# A Nanobody Against Methionyl-tRNA Formyltransferase, Mutation by Mutation

The target is methionyl-tRNA formyltransferase from Bacillota, possibly a single domain of it: MNIEIEPLFTERVDFDTFSKSDLRAVKIVNCEEVPKSSKLLKFTLDDGTNDERIILSGIKEFYRPEELIGKNVIAILNLPPRNMMGMESNGMLLSFECKVDGKEIVKLSFIDDGVIPGSKLY

The binder is a nanobody, numbered sequentially along the chain, and its starting sequence is: DVQLVESGGGLVQPGGSLRLSCAASGDISSFKSVGWYRQAPGKQRELVATIYRTGGTWYADSVKGRFTISRDNAKNTVYLQMNSLRPEDTAVYYCNALVGSPNDDREDYWGQGTLVTVSS

Predicted complex (target, then binder):
Amino acid sequence: MNIEIEPLFTERVDFDTFSKSDLRAVKIVNCEEVPKSSKLLKFTLDDGTNDERIILSGIKEFYRPEELIGKNVIAILNLPPRNMMGMESNGMLLSFECKVDGKEIVKLSFIDDGVIPGSKLY
Amino acid sequence: DVQLVESGGGLVQPGGSLRLSCAASGDISSFKSVGWYRQAPGKQRELVATIYRTGGTWYADSVKGRFTISRDNAKNTVYLQMNSLRPEDTAVYYCNALVGSPNDDREDYWGQGTLVTVSS
């Protein structure tokens, strides 16, 4: 069994640069397949505001939508918006990746149910 | 779309060296990773080496110390330097590029392969 994990950093980052990433707990309120996409799931997220946040993520092959609803995950919220399949995606869900025998393994950053949506990760 | 073209395969004696090239039509400095896979007759494809956007590298145990992956961003090309070649390294070698964010719009692209034969 060959396990590929990306090597640890080669460059250090200062705290001010790290702090510019707006990392938050978000709750998955809804998750659905994207029509005509083999890779995308559409997430409707509670980010602690009154507005629903939409993020698209190419993790369909790793998860069924129904197992994700109600879970809390970590997201970066301040990436520039992206248009994907005619929808605006605002942020990115964080996940862990490796390969086992050349096959990609992807796991979302699930967090404790007690974390309040919108809480900032430091 | 990204197109990948491998070259540099051939016949070589045990103990010899070859350098494989993977030329990309896109800007490889923006790719998440570029990897070399190989597939010997009757066997499953296996990952051999990876170079990441950060410059980090990974090698399968079977090639560690003998193979070196590198890239030249100006030429949009990734290389696999293969030294101390053994008959068991005989395979078709494929370049694979993983483009886009890991959990956004992930796409992977494959080249056509280049044959490496290590034989007396």

Structures and outcomes alike come from a structure prediction model, not from measurement, so the effects described here may not hold for real binding.

## Trial 1: P102→L and D104→L

The P102→L and D104→L changes, made together in CDR3, are predicted to be about neutral for binding. In the starting design, P102 only grazes the target's E97, while D104 forms a salt bridge with the target's R82 and a backbone-to-backbone hydrogen bond with G58. L102 now rests against E97 and V106, and L104 lies against R82 and M92 without the salt bridge. The neighboring binder residue D105 picks up a salt bridge with R82, which may offset the lost charge. Neither mutation is carried forward.

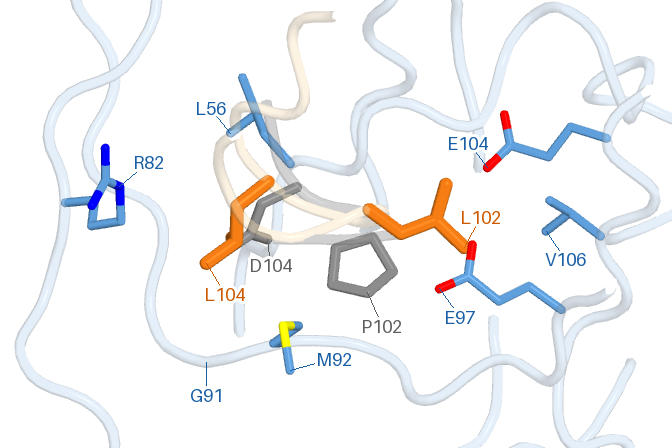
Close-up of P102→L and D104→L, with the old side chains in gray, the new ones in orange and target residues, including R82, M92, E97 and V106, in blue. In every panel, a dashed line is a polar contact in that particular model; the description keeps to bonds found in a majority of the models.

## Trial 2: T50→D and N103→H

Versus the working design, still the starting sequence, the variant with T50→D in CDR2 and N103→H in CDR3 is probably an equally good binder. T50 hydrogen-bonds to the target's E4. D50 places a second acid near E4, but also forms a salt bridge with K99, and that attraction may balance the repulsion. N103 has hydrogen bonds to S57, G58, L93 and S95; H103 gives these up for one to the backbone of G91 and for contact with L79, R82 and M92. The working design stays as it is.

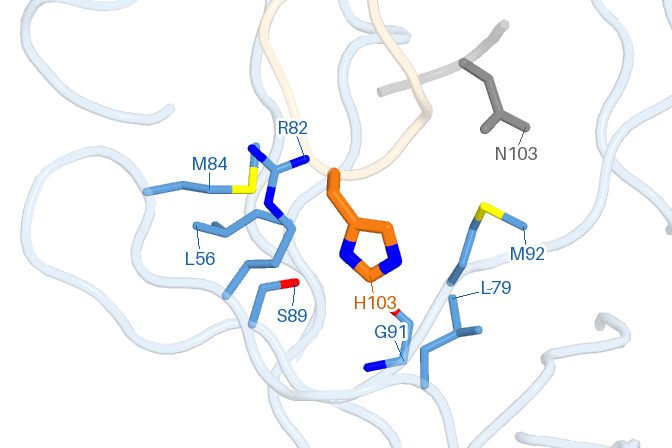
Close-up of N103→H, with the old binder laid onto the new pose and target residues including L79, R82, G91 and M92.

## Trial 3: L98→V and D105→F

With L98→V and D105→F in place, both in CDR3, the binder plausibly binds the target about the same. L98 has only a slight contact with the target's E104, and V98 has no lasting one. D105 sits at the edge of M84; F105 covers both L40 and M84. An aromatic ring suits those hydrophobic side chains, yet the added contact brings no predicted gain, and the contacts don't show why. Neither mutation is kept.

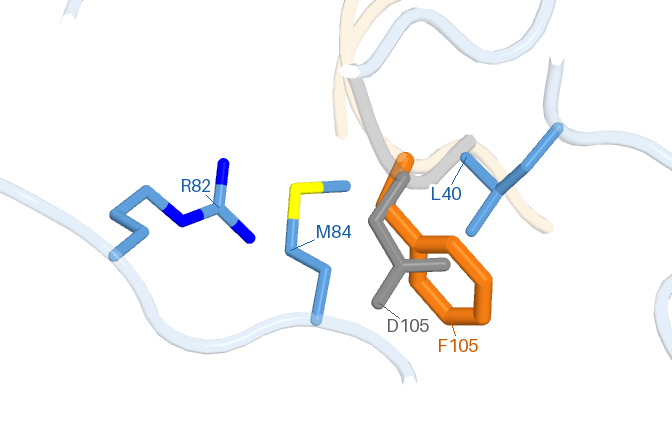
Close-up of D105→F, with target residues L40, R82 and M84.

## Trial 4: Y52→T and G56→L

Applied together to this binder, the CDR2 mutations Y52→T and G56→L are predicted to be strongly detrimental to binding the target. Y52 hydrogen-bonds to the target's E4 and lies across E6 and P7, while G56 just brushes P7. The model can't place the variant reliably, so its new contacts can't be read. One likely factor is that threonine is too small to replace tyrosine's aromatic surface, but the part played by L56 is not isolated. The working design keeps Y52 and G56.

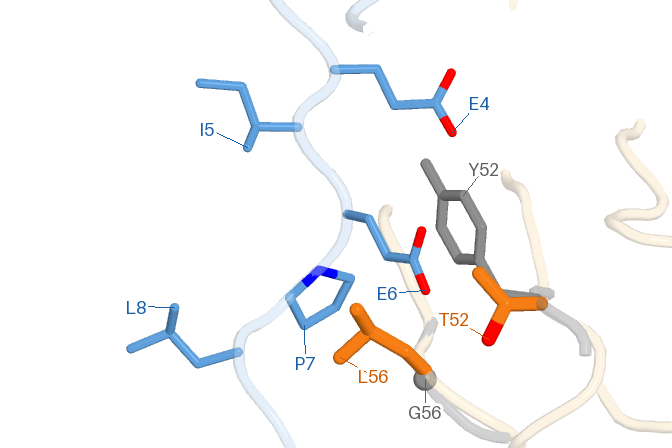
Close-up of Y52→T and G56→L, with the variant laid onto the earlier design's pose and target residues including E4, E6 and P7.

## Trial 5: Y52→K and R106→L

With Y52→K in CDR2 and R106→L in CDR3 applied, binding to the target is presumably much reduced. Lysine might seem suited to a site lined by the target's E4 and E6, but it lacks tyrosine's ring. R106 forms salt bridges with E61 and E104, and its backbone hydrogen-bonds to K39. Leucine has no charge to offer those acids, which is a plausible reason for the loss. The variant has no dependable pose, and the two effects can't be separated. Both mutations are dropped.

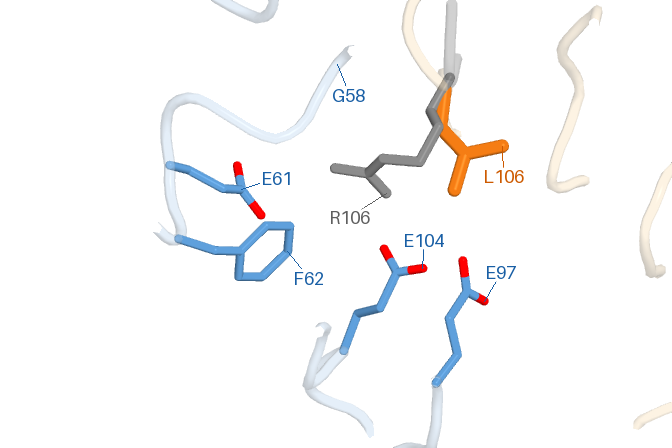
Close-up of R106→L, with the variant laid onto the earlier design's pose and target residues including E61, E97 and E104.

## Trial 6: Y52→F and N103→S

Binding-wise, the variant with Y52→F in CDR2 and N103→S in CDR3 is predicted to be improved. F52 loses the hydrogen bond to the target's E4 but keeps its aromatic contact with E6 and P7, now touching E4 as well. S103 retains the hydrogen bond to the backbone of L93, while the others made by N103 are no longer seen. On paper the interface has lost polar contacts, so the contacts don't explain the gain, nor which mutation brings it. Both F52 and S103 enter the working design.

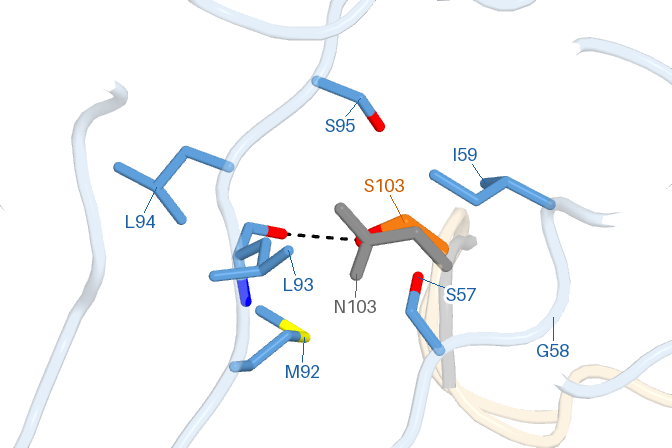
Close-up of N103→S, with target residues including S57, G58, L93 and S95.

## Trial 7: T50→V and L98→V

The T50→V and L98→V changes are together predicted to hurt binding. T50 both touches the target's E4 and hydrogen-bonds to it; V50 keeps the touch but has no polar group for the bond. That loss beside a charged residue is the likeliest cause. Position 98 only skims K99 before and after, and the same L98→V mutation was part of a neutral pair in trial 3, though in a different background. T50 and L98 remain.

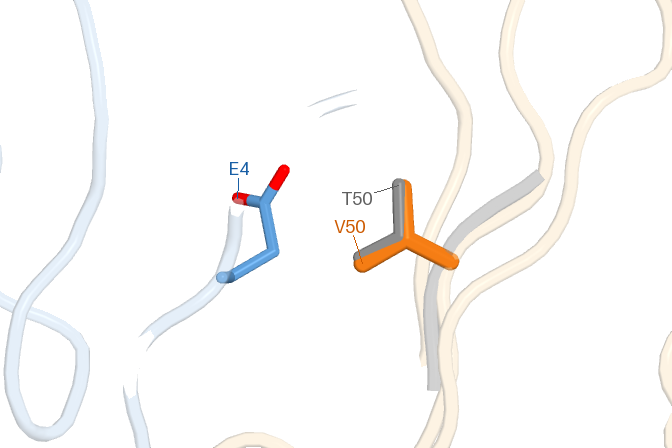
Close-up of T50→V, with target residue E4.

## Trial 8: G56→Y and R106→K

Versus the working design, the variant with G56→Y in CDR2 and R106→K in CDR3 is probably a much weaker binder. G56 lies at the margin of the target's P7, and R106 forms a salt bridge with E104. Lysine keeps the positive charge, so charge loss can't be the explanation here. The model gives no reliable placement for either new side chain, leaving the cause open between the bulky tyrosine and the altered basic group. Neither mutation is adopted.

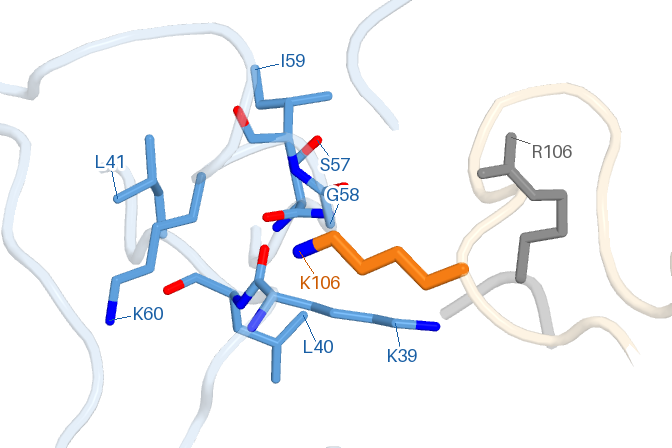
Close-up of R106→K, with the variant laid onto the earlier design's pose and target residues including K39, G58 and K60.

## Trial 9: F52→M and T54→S

With F52→M and T54→S in place, both in CDR2, the binder plausibly binds the target much worse. F52 covers the target's E4, E6 and P7, and T54 lightly touches E6 and T10. Methionine is hydrophobic but not aromatic, so the missing ring may matter. Serine is a milder replacement, though its share is unknown, and the variant's pose is too uncertain to show new contacts. F52 and T54 stay.

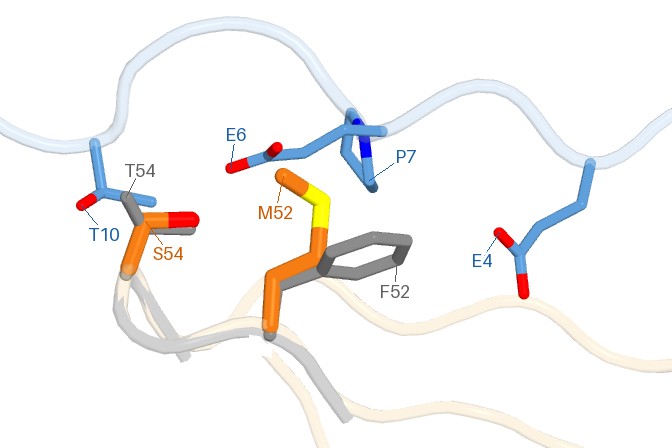
Close-up of F52→M and T54→S, with the variant laid onto the earlier design's pose and target residues E4, E6, P7 and T10.

## Trial 10: T54→N and P102→A

Applied together, T54→N in CDR2 and P102→A in CDR3 are predicted to be beneficial for binding the target. N54 turns a glancing contact into two hydrogen bonds: its side chain to the backbone of the target's P7, and its own backbone to T10. P102 rests against E97; A102 does too, while adding contact with V106 and a backbone hydrogen bond to E97. The new hydrogen bonds at both sites plausibly account for the gain, but it can't be divided between them. N54 and A102 join the working design.

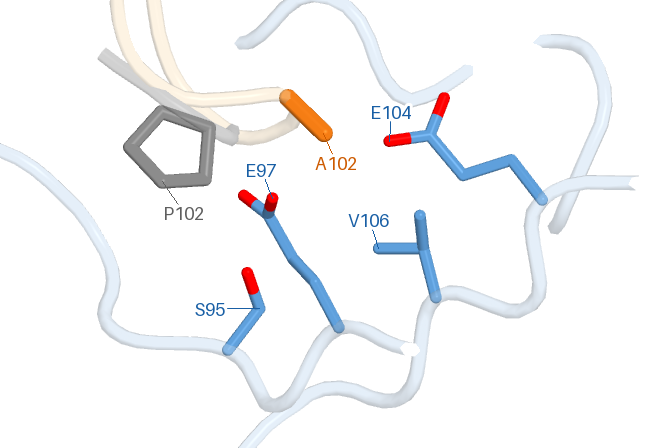
Close-up of P102→A, with target residues S95, E97, E104 and V106.

## Trial 11: T50→Y and T57→N

With T50→Y and T57→N applied, both in CDR2, binding to the target is presumably much reduced. T50 hydrogen-bonds to the target's E4, while T57 sits at the fringe of P7. Tyrosine can also hydrogen-bond, but it is far larger than threonine, and that bulk may not fit here. No trustworthy pose emerges, so this remains a guess, and N57 may contribute. The working design is unchanged.

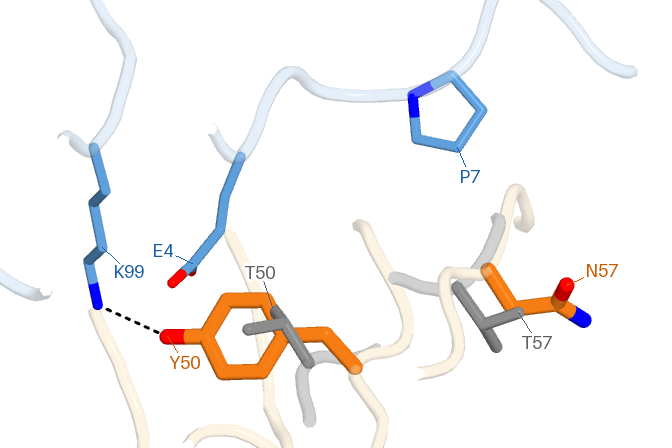
Close-up of T50→Y and T57→N, with target residues E4, P7 and K99.

## Trial 12: F52→H and A102→H

Binding-wise, the variant with F52→H in CDR2 and A102→H in CDR3 is predicted to be severely impaired. H52 hydrogen-bonds to the target's E4 and still touches E6 and P7. H102 moves to M92, abandoning A102's contacts with E97 and V106. Elsewhere, N54 gains a hydrogen bond to E6, but T50 loses its bond to E4, D61 its bond to N2 and S103 its bond to S95. These scattered losses suggest that the larger side chains disturb the surrounding interface. Neither histidine is kept.

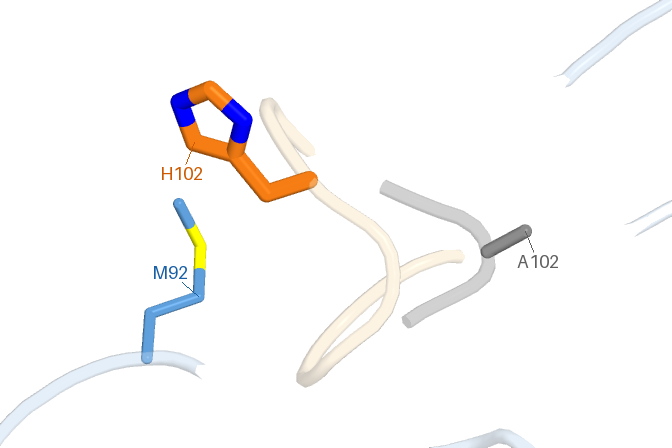
Close-up of A102→H, with the old binder laid onto the new pose and target residue M92.

## Trial 13: G56→F and A102→Y

The G56→F and A102→Y changes are predicted to hurt binding badly. F56 gains firm contact with the target's P7, where G56 has almost none. Y102 shifts to M92 and loses A102's hydrogen bond to E97. N54 also loses its backbone bond to T10, and S103 its bonds to S57 and S95. The added aromatic surface apparently doesn't repay those polar losses, though which ring does the harm is unresolved. G56 and A102 are retained.

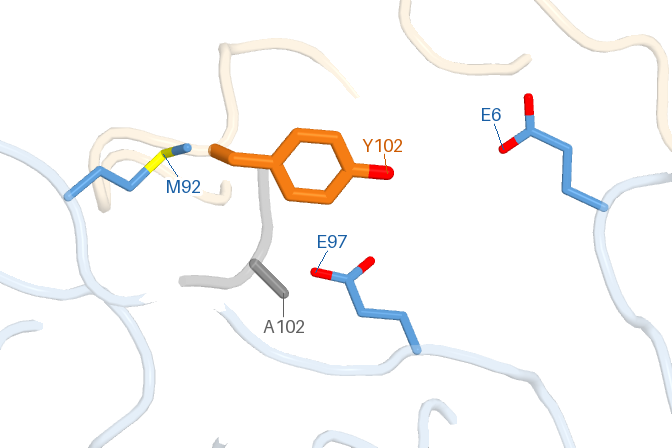
Close-up of A102→Y, with the old binder laid onto the new pose and target residues E6, M92 and E97.

## Trial 14: S103→H and D104→E

Versus the working design, the variant with S103→H and D104→E, neighbors in CDR3, is probably the weaker binder. S103 hydrogen-bonds to the target's S57, L93 and S95; H103 swaps all of these for contact with M92. E104 preserves the salt bridge with R82 but not the backbone hydrogen bond with G58. The lost hydrogen bonds are a reasonable explanation, although H103 was tolerated alongside D50 in trial 2, when it replaced asparagine. The working design keeps S103 and D104.

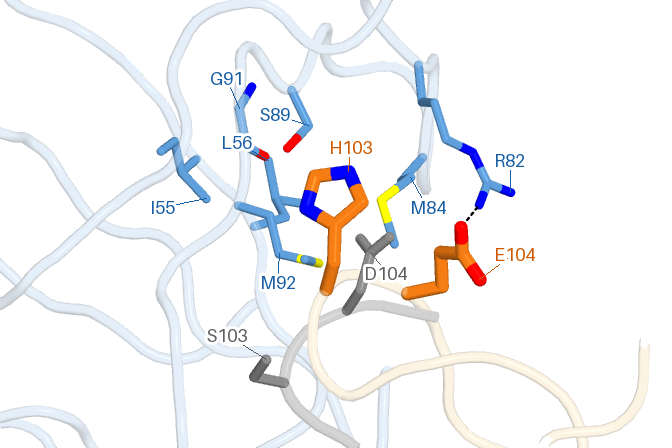
Close-up of S103→H and D104→E, with target residues including R82, M84, G91 and M92.

## Trial 15: F52→W and A102→K

With F52→W in CDR2 and A102→K in CDR3 in place, the binder plausibly binds the target much worse. W52 keeps the contacts with the target's E4, E6 and P7 and adds I5. K102 reaches F62 and forms a salt bridge with E104, while binder residue R106 loses its own with E97. Two basic residues may be competing for the same acidic patch, but the contacts don't account for so large a drop. Both mutations are set aside.

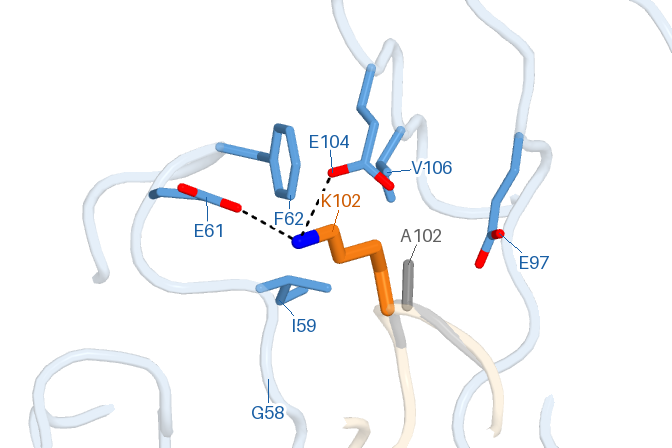
Close-up of A102→K, with target residues including F62, E97, E104 and V106.

## Trial 16: F52→I and D104→T

Applied together, F52→I in CDR2 and D104→T in CDR3 are predicted to be highly detrimental to binding the target. F52 lies over the target's E4, E6 and P7; D104 forms a salt bridge with R82, hydrogen-bonds with G58 and touches M92. Isoleucine has no ring and threonine no charge, so either loss could weaken the interface. The variant can't be placed with confidence, and the two effects stay entangled. Neither mutation is accepted.

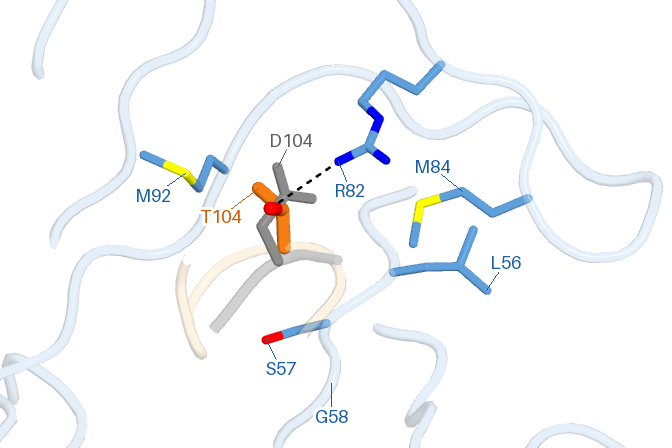
Close-up of D104→T, with target residues including G58, R82 and M92.

## The final design

The best design is the one reached in trial 10, carrying Y52→F, T54→N, P102→A and N103→S. It is predicted to bind far better than the starting design, with moderate confidence in its interface: DVQLVESGGGLVQPGGSLRLSCAASGDISSFKSVGWYRQAPGKQRELVATIFRNGGTWYADSVKGRFTISRDNAKNTVYLQMNSLRPEDTAVYYCNALVGSASDDREDYWGQGTLVTVSS

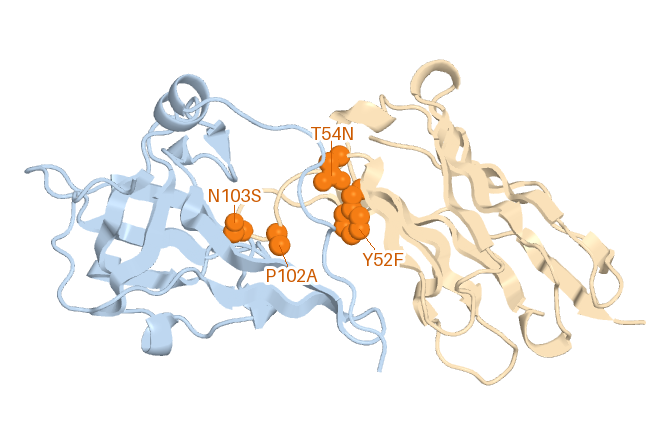
The whole final complex, with the target in pale blue, the binder in pale orange and the side chains that differ from the start as orange spheres.

## What this target wants from a binder

The predictions favor an aromatic residue at binder position 52, over the target's E4, E6 and P7. Phenylalanine is in the best design; threonine, lysine, methionine and isoleucine all appear in much weaker variants. A ring alone is not enough, since histidine and tryptophan fail too, but every one of these came with a partner mutation.

Position 50 favors a small polar residue that can hydrogen-bond to E4. Valine and tyrosine both accompany losses, while aspartate is tolerated in its pair. At position 54, asparagine looks best, with hydrogen bonds to P7 and T10. Glycine is the safer choice at 56, because leucine, tyrosine and phenylalanine all occur in failing pairs.

In CDR3, position 102 favors a small residue such as alanine beside E97 and V106; histidine, tyrosine and lysine coincide with large losses, though leucine is tolerated early on. Serine suits 103, near S57, L93 and S95. An acid at 104 pairs well with R82, and aspartate seems preferable to glutamate, but the neutral leucine pair leaves some doubt. Arginine is favored at 106, facing the acidic E97 and E104, since variants with leucine or lysine there do much worse.

What to avoid, then, is bulk at 56 and 102, loss of the ring at 52, and replacement of R106. Because the mutations were tried in pairs, each of these lessons is a lead to test singly.